Student: Which surface does this nanobody cover on its target, an NYN domain-containing protein from Methylosinus?

Target: MRSCDRSAIFIDGANLHFAVGCLGIDLDYARLLRLLRGGSPAAKVFYYAASTEAQSDGSASRLTDWLAYNGYVVVAKPVAQSVDVFGRRRNIGSIDVDLAVAALAMAEHVEAMTLVSGNGAFRPLIEAVQRKGVRVSVASTIRTRPPIIAEDLRRQADEFIDLADLADEIRRAPFETVGRRSPPRPE

Starting nanobody: QVQLQESGGGSVQAGGSLKLSCAASGRTFSRYAVGWFRQAPGQDREFVATIARSGIKLYADSVKGRFTISRDNAKNTGYLQMNSLKPEDTAVYYCAALPKGMSRREEEYDYWGQGTQVTVSS

Co-folded model of the target and the binder:
Amino acid sequence: MRSCDRSAIFIDGANLHFAVGCLGIDLDYARLLRLLRGGSPAAKVFYYAASTEAQSDGSASRLTDWLAYNGYVVVAKPVAQSVDVFGRRRNIGSIDVDLAVAALAMAEHVEAMTLVSGNGAFRPLIEAVQRKGVRVSVASTIRTRPPIIAEDLRRQADEFIDLADLADEIRRAPFETVGRRSPPRPE
Amino acid sequence: QVQLQESGGGSVQAGGSLKLSCAASGRTFSRYAVGWFRQAPGQDREFVATIARSGIKLYADSVKGRFTISRDNAKNTGYLQMNSLKPEDTAVYYCAALPKGMSRREEEYDYWGQGTQVTVSS
Repeated sequence: MRSCDRSAIFIDGANLHFAVGCLGIDLDYARLLRLLRGGSPAAKVFYYAASTEAQSDGSASRLTDWLAYNGYVVVAKPVAQSVDVFGRRRNIGSIDVDLAVAALAMAEHVEAMTLVSGNGAFRPLIEAVQRKGVRVSVASTIRTRPPIIAEDLRRQADEFIDLADLADEIRRAPFETVGRRSPPRPE
Repeated sequence: QVQLQESGGGSVQAGGSLKLSCAASGRTFSRYAVGWFRQAPGQDREFVATIARSGIKLYADSVKGRFTISRDNAKNTGYLQMNSLKPEDTAVYYCAALPKGMSRREEEYDYWGQGTQVTVSS
């Protein structure tokens, strides 16, 4: 008998980056990978990243390259940026649909799924995955002002995991970064 | 609602091992994260380990590498394997259950067992 469920993990890269920034967590992506796989060592971990042309040669590209060589399945999509009538920069396009379509398809092959995002737009995805008999955990946080996880998303999940409770397990250790390969810090 | 009962406590010499069990009744244990906490005489209750329904496991720094949390949903039972025991591990150990999440914080757990004594002698 299998000792654990078949599972897959889907990470909304931008949402995760924002959440750990708000929590003051300098994220160690190698530690995160190991923690998320704790009950399913064979689980695939998908990292979804939107990039702009301004970022294609910068630190975001270095992070996605590192992730791809270090156990993550990276799905990167270029998106355009525009400036609205108030001078604020906005992305034109999103990777959320790409993530949702992939997760829904993966639901046919797993018994459990973890979504790392607080974006309420994923509530219908969670519901649809659950209707296929898949248990869904959501990792995000309520310990920011405002909370990063949408309340409707948290209520929909079978399990909510607060990133703040994981901080000591997923942050870079000061002494462990000396003489070791460390993931690039996203900027 | 769910009722929790710890077992497996006892006395052991330093360096020894014990395995604690947390049997649930009244409701399906698979609907909960499982936590283990302990309280030494004269001290506040402290976090030991927790396992989410997703299988994510967290440990207190003082027990990392020595204790292993697990669960068997078919038997409606949680476990704490304690190896390389030290006199500092002497405490009453409590299991706890939390619906829809996991936490290091005792105040977030809704259901508690009565506790089992673990004594580690030099």

Tutor: It covers target strands bearing Arg135 and Asp158 to Ile161, and helices bearing Leu35, Leu36, Leu166 and Glu169. Numbering is sequential along each chain, with no antibody scheme. All structures and binding effects here are computed from modelled interfaces, not measured. Each mutant edits the binder and is compared with the baseline, the best design so far.

Student: What happens with p.Arg53Lys and p.Lys100Tyr?

Tutor: Computed binding goes down. In CDR2, Lys53 keeps arginine's hydrogen bonds to the target. In CDR3, Tyr100 loses lysine's bonds to the backbone of target Arg155 and Phe160, the likelier cost.

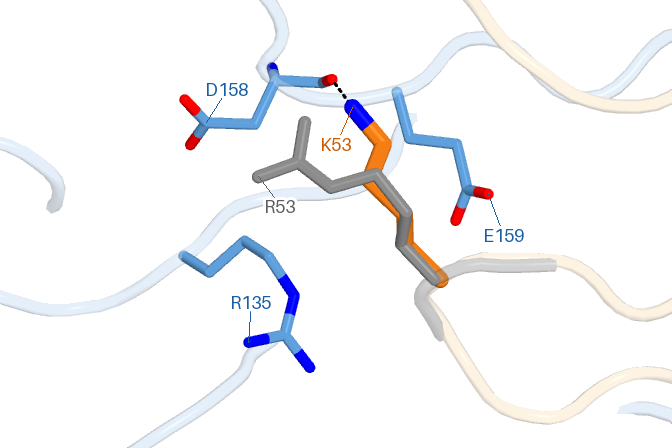
Close-up of p.Arg53Lys by target Arg135, Asp158 and Glu159, with the old side chain gray, the new orange and target residues blue. Dashes in these pictures mark polar contacts in a single prediction; the text counts only contacts that most of the models share.

Student: And p.Ser54Tyr with p.Lys100Met?

Tutor: The pair is predicted to be very harmful, leaving no reliable pose. Ser54 originally bonds to target Glu159 through its backbone, and tyrosine may crowd that spot. Methionine lacks the amine that lysine offers the target's backbone.

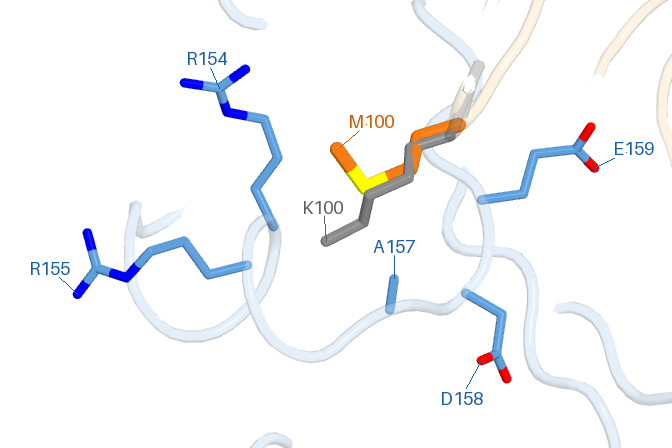
The p.Lys100Met edit, overlaid on the baseline's pose, near target Arg155 and Ala157.

Student: What about p.Leu58Asp and p.Ser103Arg?

Tutor: Computed binding drops sharply, and the pose becomes uncertain. Leu58 in CDR2 rests against target Leu166 and Glu169, where aspartate would plausibly lose packing and meet repulsion. Ser103 has no lasting contact to lose.

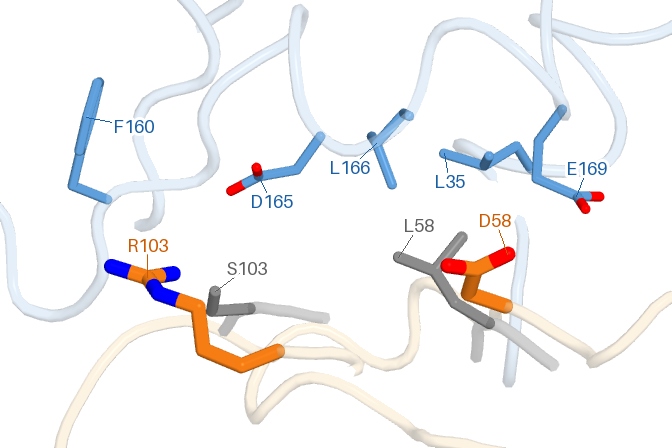
The p.Leu58Asp and p.Ser103Arg edits with target Asp165, Leu166 and Glu169.

Student: How do p.Ala33Asp, p.Gly101Asn and p.Glu108Ile fare?

Tutor: They are predicted to be very harmful, with no dependable pose. Ala33 in CDR1 and Gly101 in CDR3 graze target Glu159, so added acid or bulk may fit badly. Glu108 has no stable target contact.

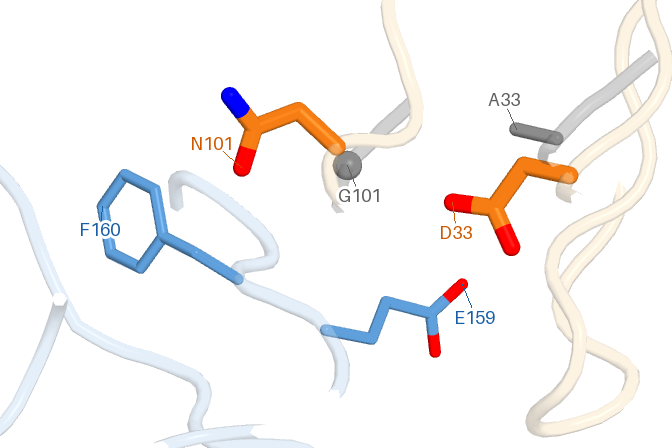
The p.Ala33Asp and p.Gly101Asn edits beside target Glu159 and Phe160.

Student: What do p.Ala52Ser and p.Gly101Ala do?

Tutor: Computed binding goes up, making this the baseline. Both positions still only brush target Glu159, but binder Lys100 gains a hydrogen bond to the backbone of target Ala157. The small additions may settle the loops, though neither is tested alone.

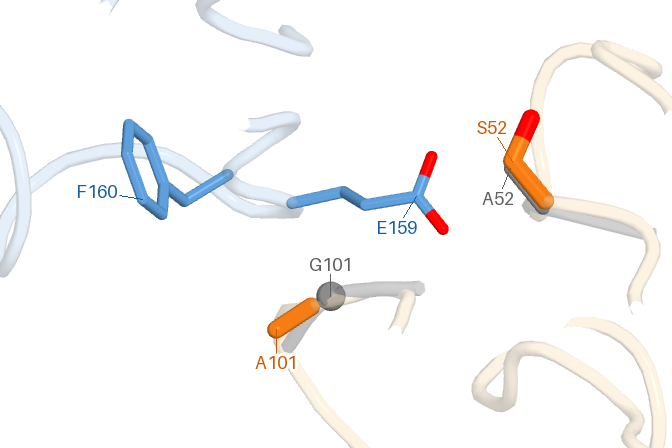
The p.Gly101Ala and p.Ala52Ser edits near target Glu159 and Phe160.

Student: And p.Ala101Gly with p.Met102Ile?

Tutor: Computed binding falls. Ile102 still lies against target Ile161, but loses methionine's backbone bond to Phe160. Binder Lys100 also loses its bond to Phe160, and Arg104 its bond to target Asp165. A branched side chain or a more flexible loop may disturb the pairing.

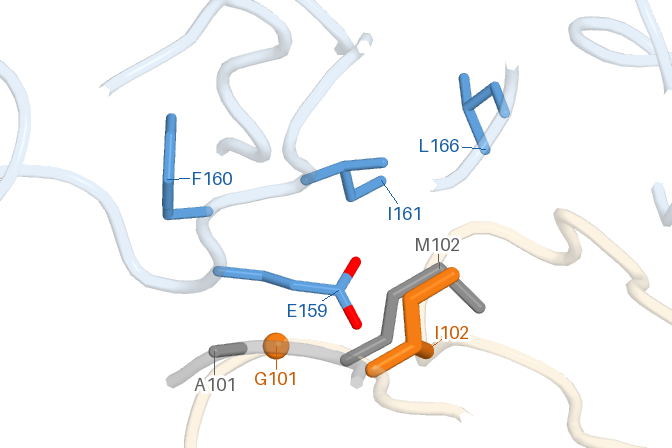
The p.Met102Ile and p.Ala101Gly edits with target Phe160 and Ile161.

Student: What follows from p.Ser52Tyr, p.Ser54Thr and p.Met102Ala?

Tutor: The mutant is predicted to be harmful. Tyr52 gains packing on target Glu159, Ile161 and Leu166, and Thr54 bonds to Gly39 and Glu159. However, Ala102 gives up the Phe160 bond, and both it and binder Ile56 lose their packing on Ile161. Those losses may outweigh the gains.

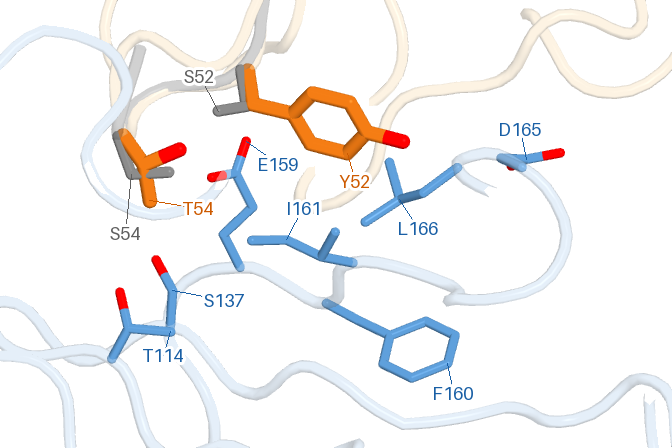
The p.Ser54Thr and p.Ser52Tyr edits near target Glu159, Ile161 and Leu166.

Student: How about p.Ala33Arg and p.Leu58His?

Tutor: Computed binding goes far down, with no trustworthy pose. Arginine may not fit where alanine skims target Glu159, and polar histidine may suit target Leu166 less well than leucine does.

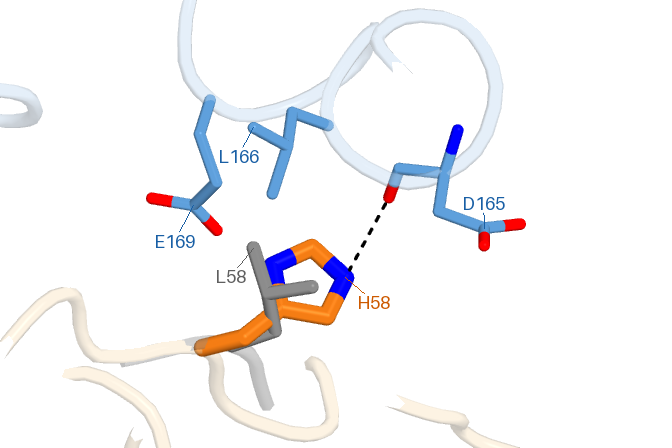
The p.Leu58His edit beside target Leu166 and Glu169.

Student: And p.Gly55Thr with p.Ile56Phe?

Tutor: These CDR2 edits are predicted to be very harmful. Like glycine, Thr55 only grazes target Gly39. Phe56 keeps target Leu36 and Ile161 but trades Leu35 for Thr114. Such modest contact changes don't explain so large a drop.

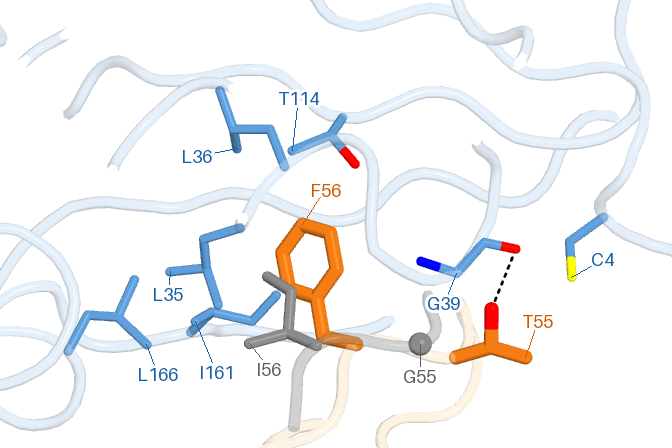
The p.Ile56Phe and p.Gly55Thr edits among target Leu35, Leu36, Gly39, Thr114 and Ile161.

Student: What of p.Arg53Leu, p.Lys100Arg and p.Ala101Gly?

Tutor: Together they are predicted to be harmless but no gain, so the baseline stays. Leu53 removes a positive charge beside target Arg135 but loses the bond to Asp158. Arg100 keeps lysine's bonds and adds the backbone of target Arg154. Binder Met102 slips off Ile161 and Arg104 loses its Asp165 bond, so the effects may cancel.

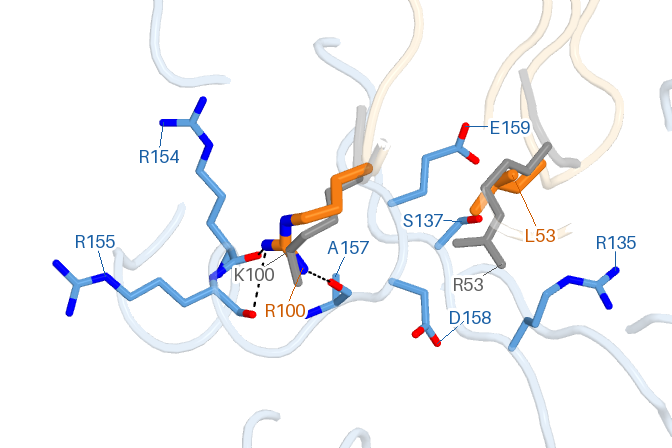
The p.Lys100Arg and p.Arg53Leu edits with target Arg135, Arg154, Arg155 and Glu159.

Student: What happens with p.Ile56Pro, p.Arg104Leu and p.Arg105Tyr?

Tutor: Computed binding plunges, and no convincing pose emerges. Proline may distort CDR2 where Ile56 meets target Leu35, Leu36 and Ile161. In CDR3, leucine cannot make Arg104's side-chain bond to target Asp165. Removing Arg105's charge near target Arg143 doesn't rescue the mutant.

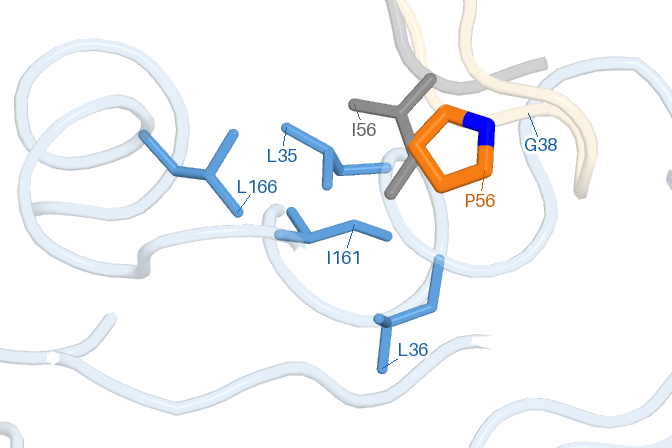
The p.Ile56Pro edit near target Leu35, Leu36 and Ile161.

Student: And p.Arg31Lys, p.Arg53Ile and p.Ser54Thr?

Tutor: They are predicted to be helpful and are carried forward. Unlike arginine, Lys31 in CDR1 forms a salt bridge with target Asp158. Ile53 packs against Asp158 and Glu159 without bringing positive charge to Arg135, which binder Ser30 now touches. Thr54 hydrogen-bonds to target Thr114, which serine only brushed. Each could contribute, despite binder Ile56 leaving Ile161.

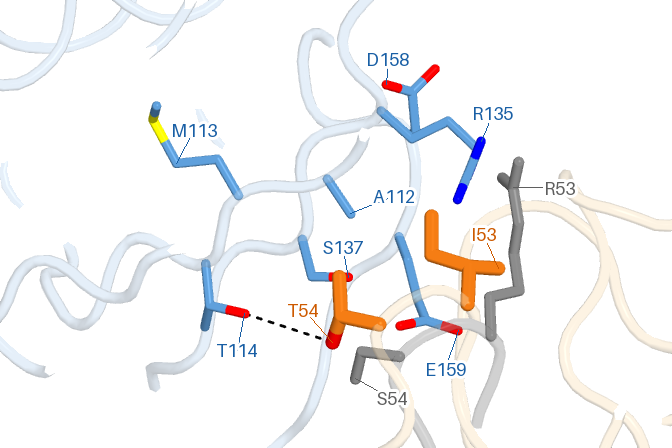
The p.Arg53Ile and p.Ser54Thr edits with target Thr114, Arg135, Asp158 and Glu159.

Student: How do p.Thr54Ser, p.Gly55Ala and p.Arg104Ser compare?

Tutor: Computed binding goes down. Ser54 bonds to target Glu159 instead of Thr114, Ala55 loses glycine's backbone bond to Gly39, and Ser104 lets go of Asp165 and Glu169. Binder Lys31 also loses its salt bridge, so the cost may be spread out.

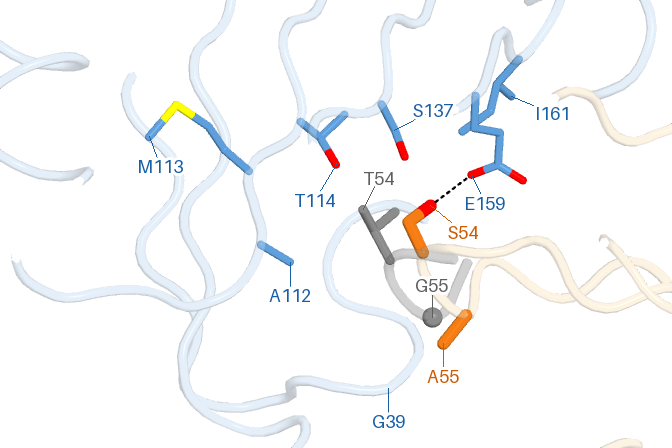
The p.Thr54Ser and p.Gly55Ala edits near target Gly39, Thr114 and Glu159.

Student: What about p.Gly55Asn and p.Arg104Phe?

Tutor: Computed binding rises, giving a new baseline. Asn55 loses the bond to target Gly39 and only skims Gly38. Phe104 replaces arginine's Asp165 hydrogen bond and Glu169 salt bridge with packing against Asp165. Its broad ring may compensate, but the contacts don't fully explain the gain.

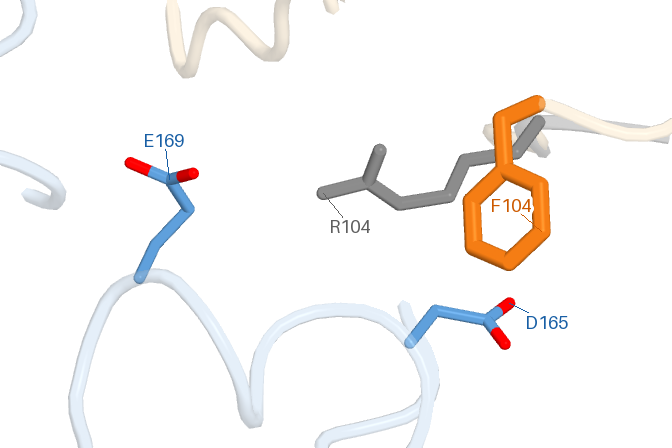
The p.Arg104Phe edit beside target Asp165 and Glu169.

Student: And p.Ile53Tyr, p.Ile56Val and p.Leu58His?

Tutor: This mutant is predicted to be very harmful and has no reliable pose. Tyrosine may crowd target Asp158 and Glu159, valine may fall short of Leu35 and Leu36, and histidine again replaces the leucine against Leu166.

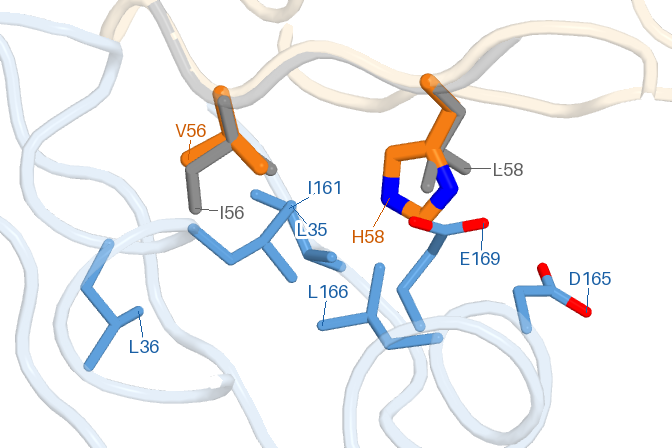
The p.Ile56Val and p.Leu58His edits, overlaid on the baseline's pose, near target Leu35, Leu36 and Leu166.

Student: Which design is best overall?

Tutor: The one carrying p.Arg31Lys, p.Ala52Ser, p.Arg53Ile, p.Ser54Thr, p.Gly55Asn, p.Gly101Ala and p.Arg104Phe. Its computed binding is far above the start's, and its interface is modelled with confidence.

Its sequence: QVQLQESGGGSVQAGGSLKLSCAASGRTFSKYAVGWFRQAPGQDREFVATISITNIKLYADSVKGRFTISRDNAKNTGYLQMNSLKPEDTAVYYCAALPKAMSFREEEYDYWGQGTQVTVSS

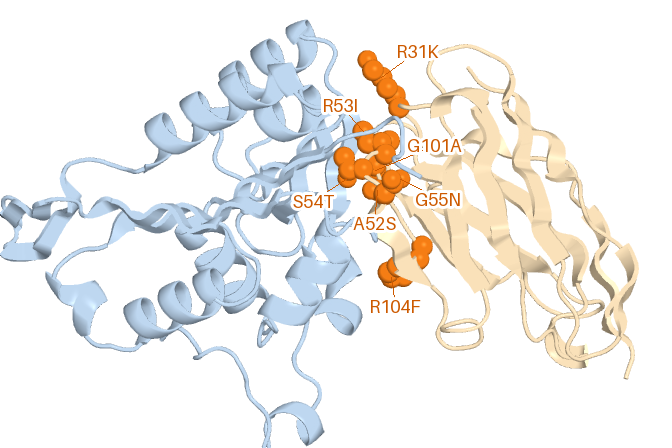
The whole final complex, with the target pale blue, the binder pale orange and side chains that differ from the start as orange spheres.

Student: So what does this target want from a binder?

Tutor: The predictions favor pairing with the target backbone from Arg155 to Phe160, using a long, positive side chain at binder position 100 and methionine at 102, which also covers target Ile161. They favor aliphatic Ile56 against target Leu35 and Leu36, Leu58 against Leu166, and Ile53 over Asp158 and Glu159.

Around that core, they favor Thr54's hydroxyl for target Thr114 and Ser137, and Phe104's ring on Asp165. Binder Lys31, Lys64 and Arg105 supply positive charges for target Asp158, Glu169 and Asp165, respectively.

They argue against charge at binder position 33, polar residues at 58, tyrosine at 52 to 54, and replacing Ile56 or Met102. Since every mutant combines edits, each of these preferences remains an inference.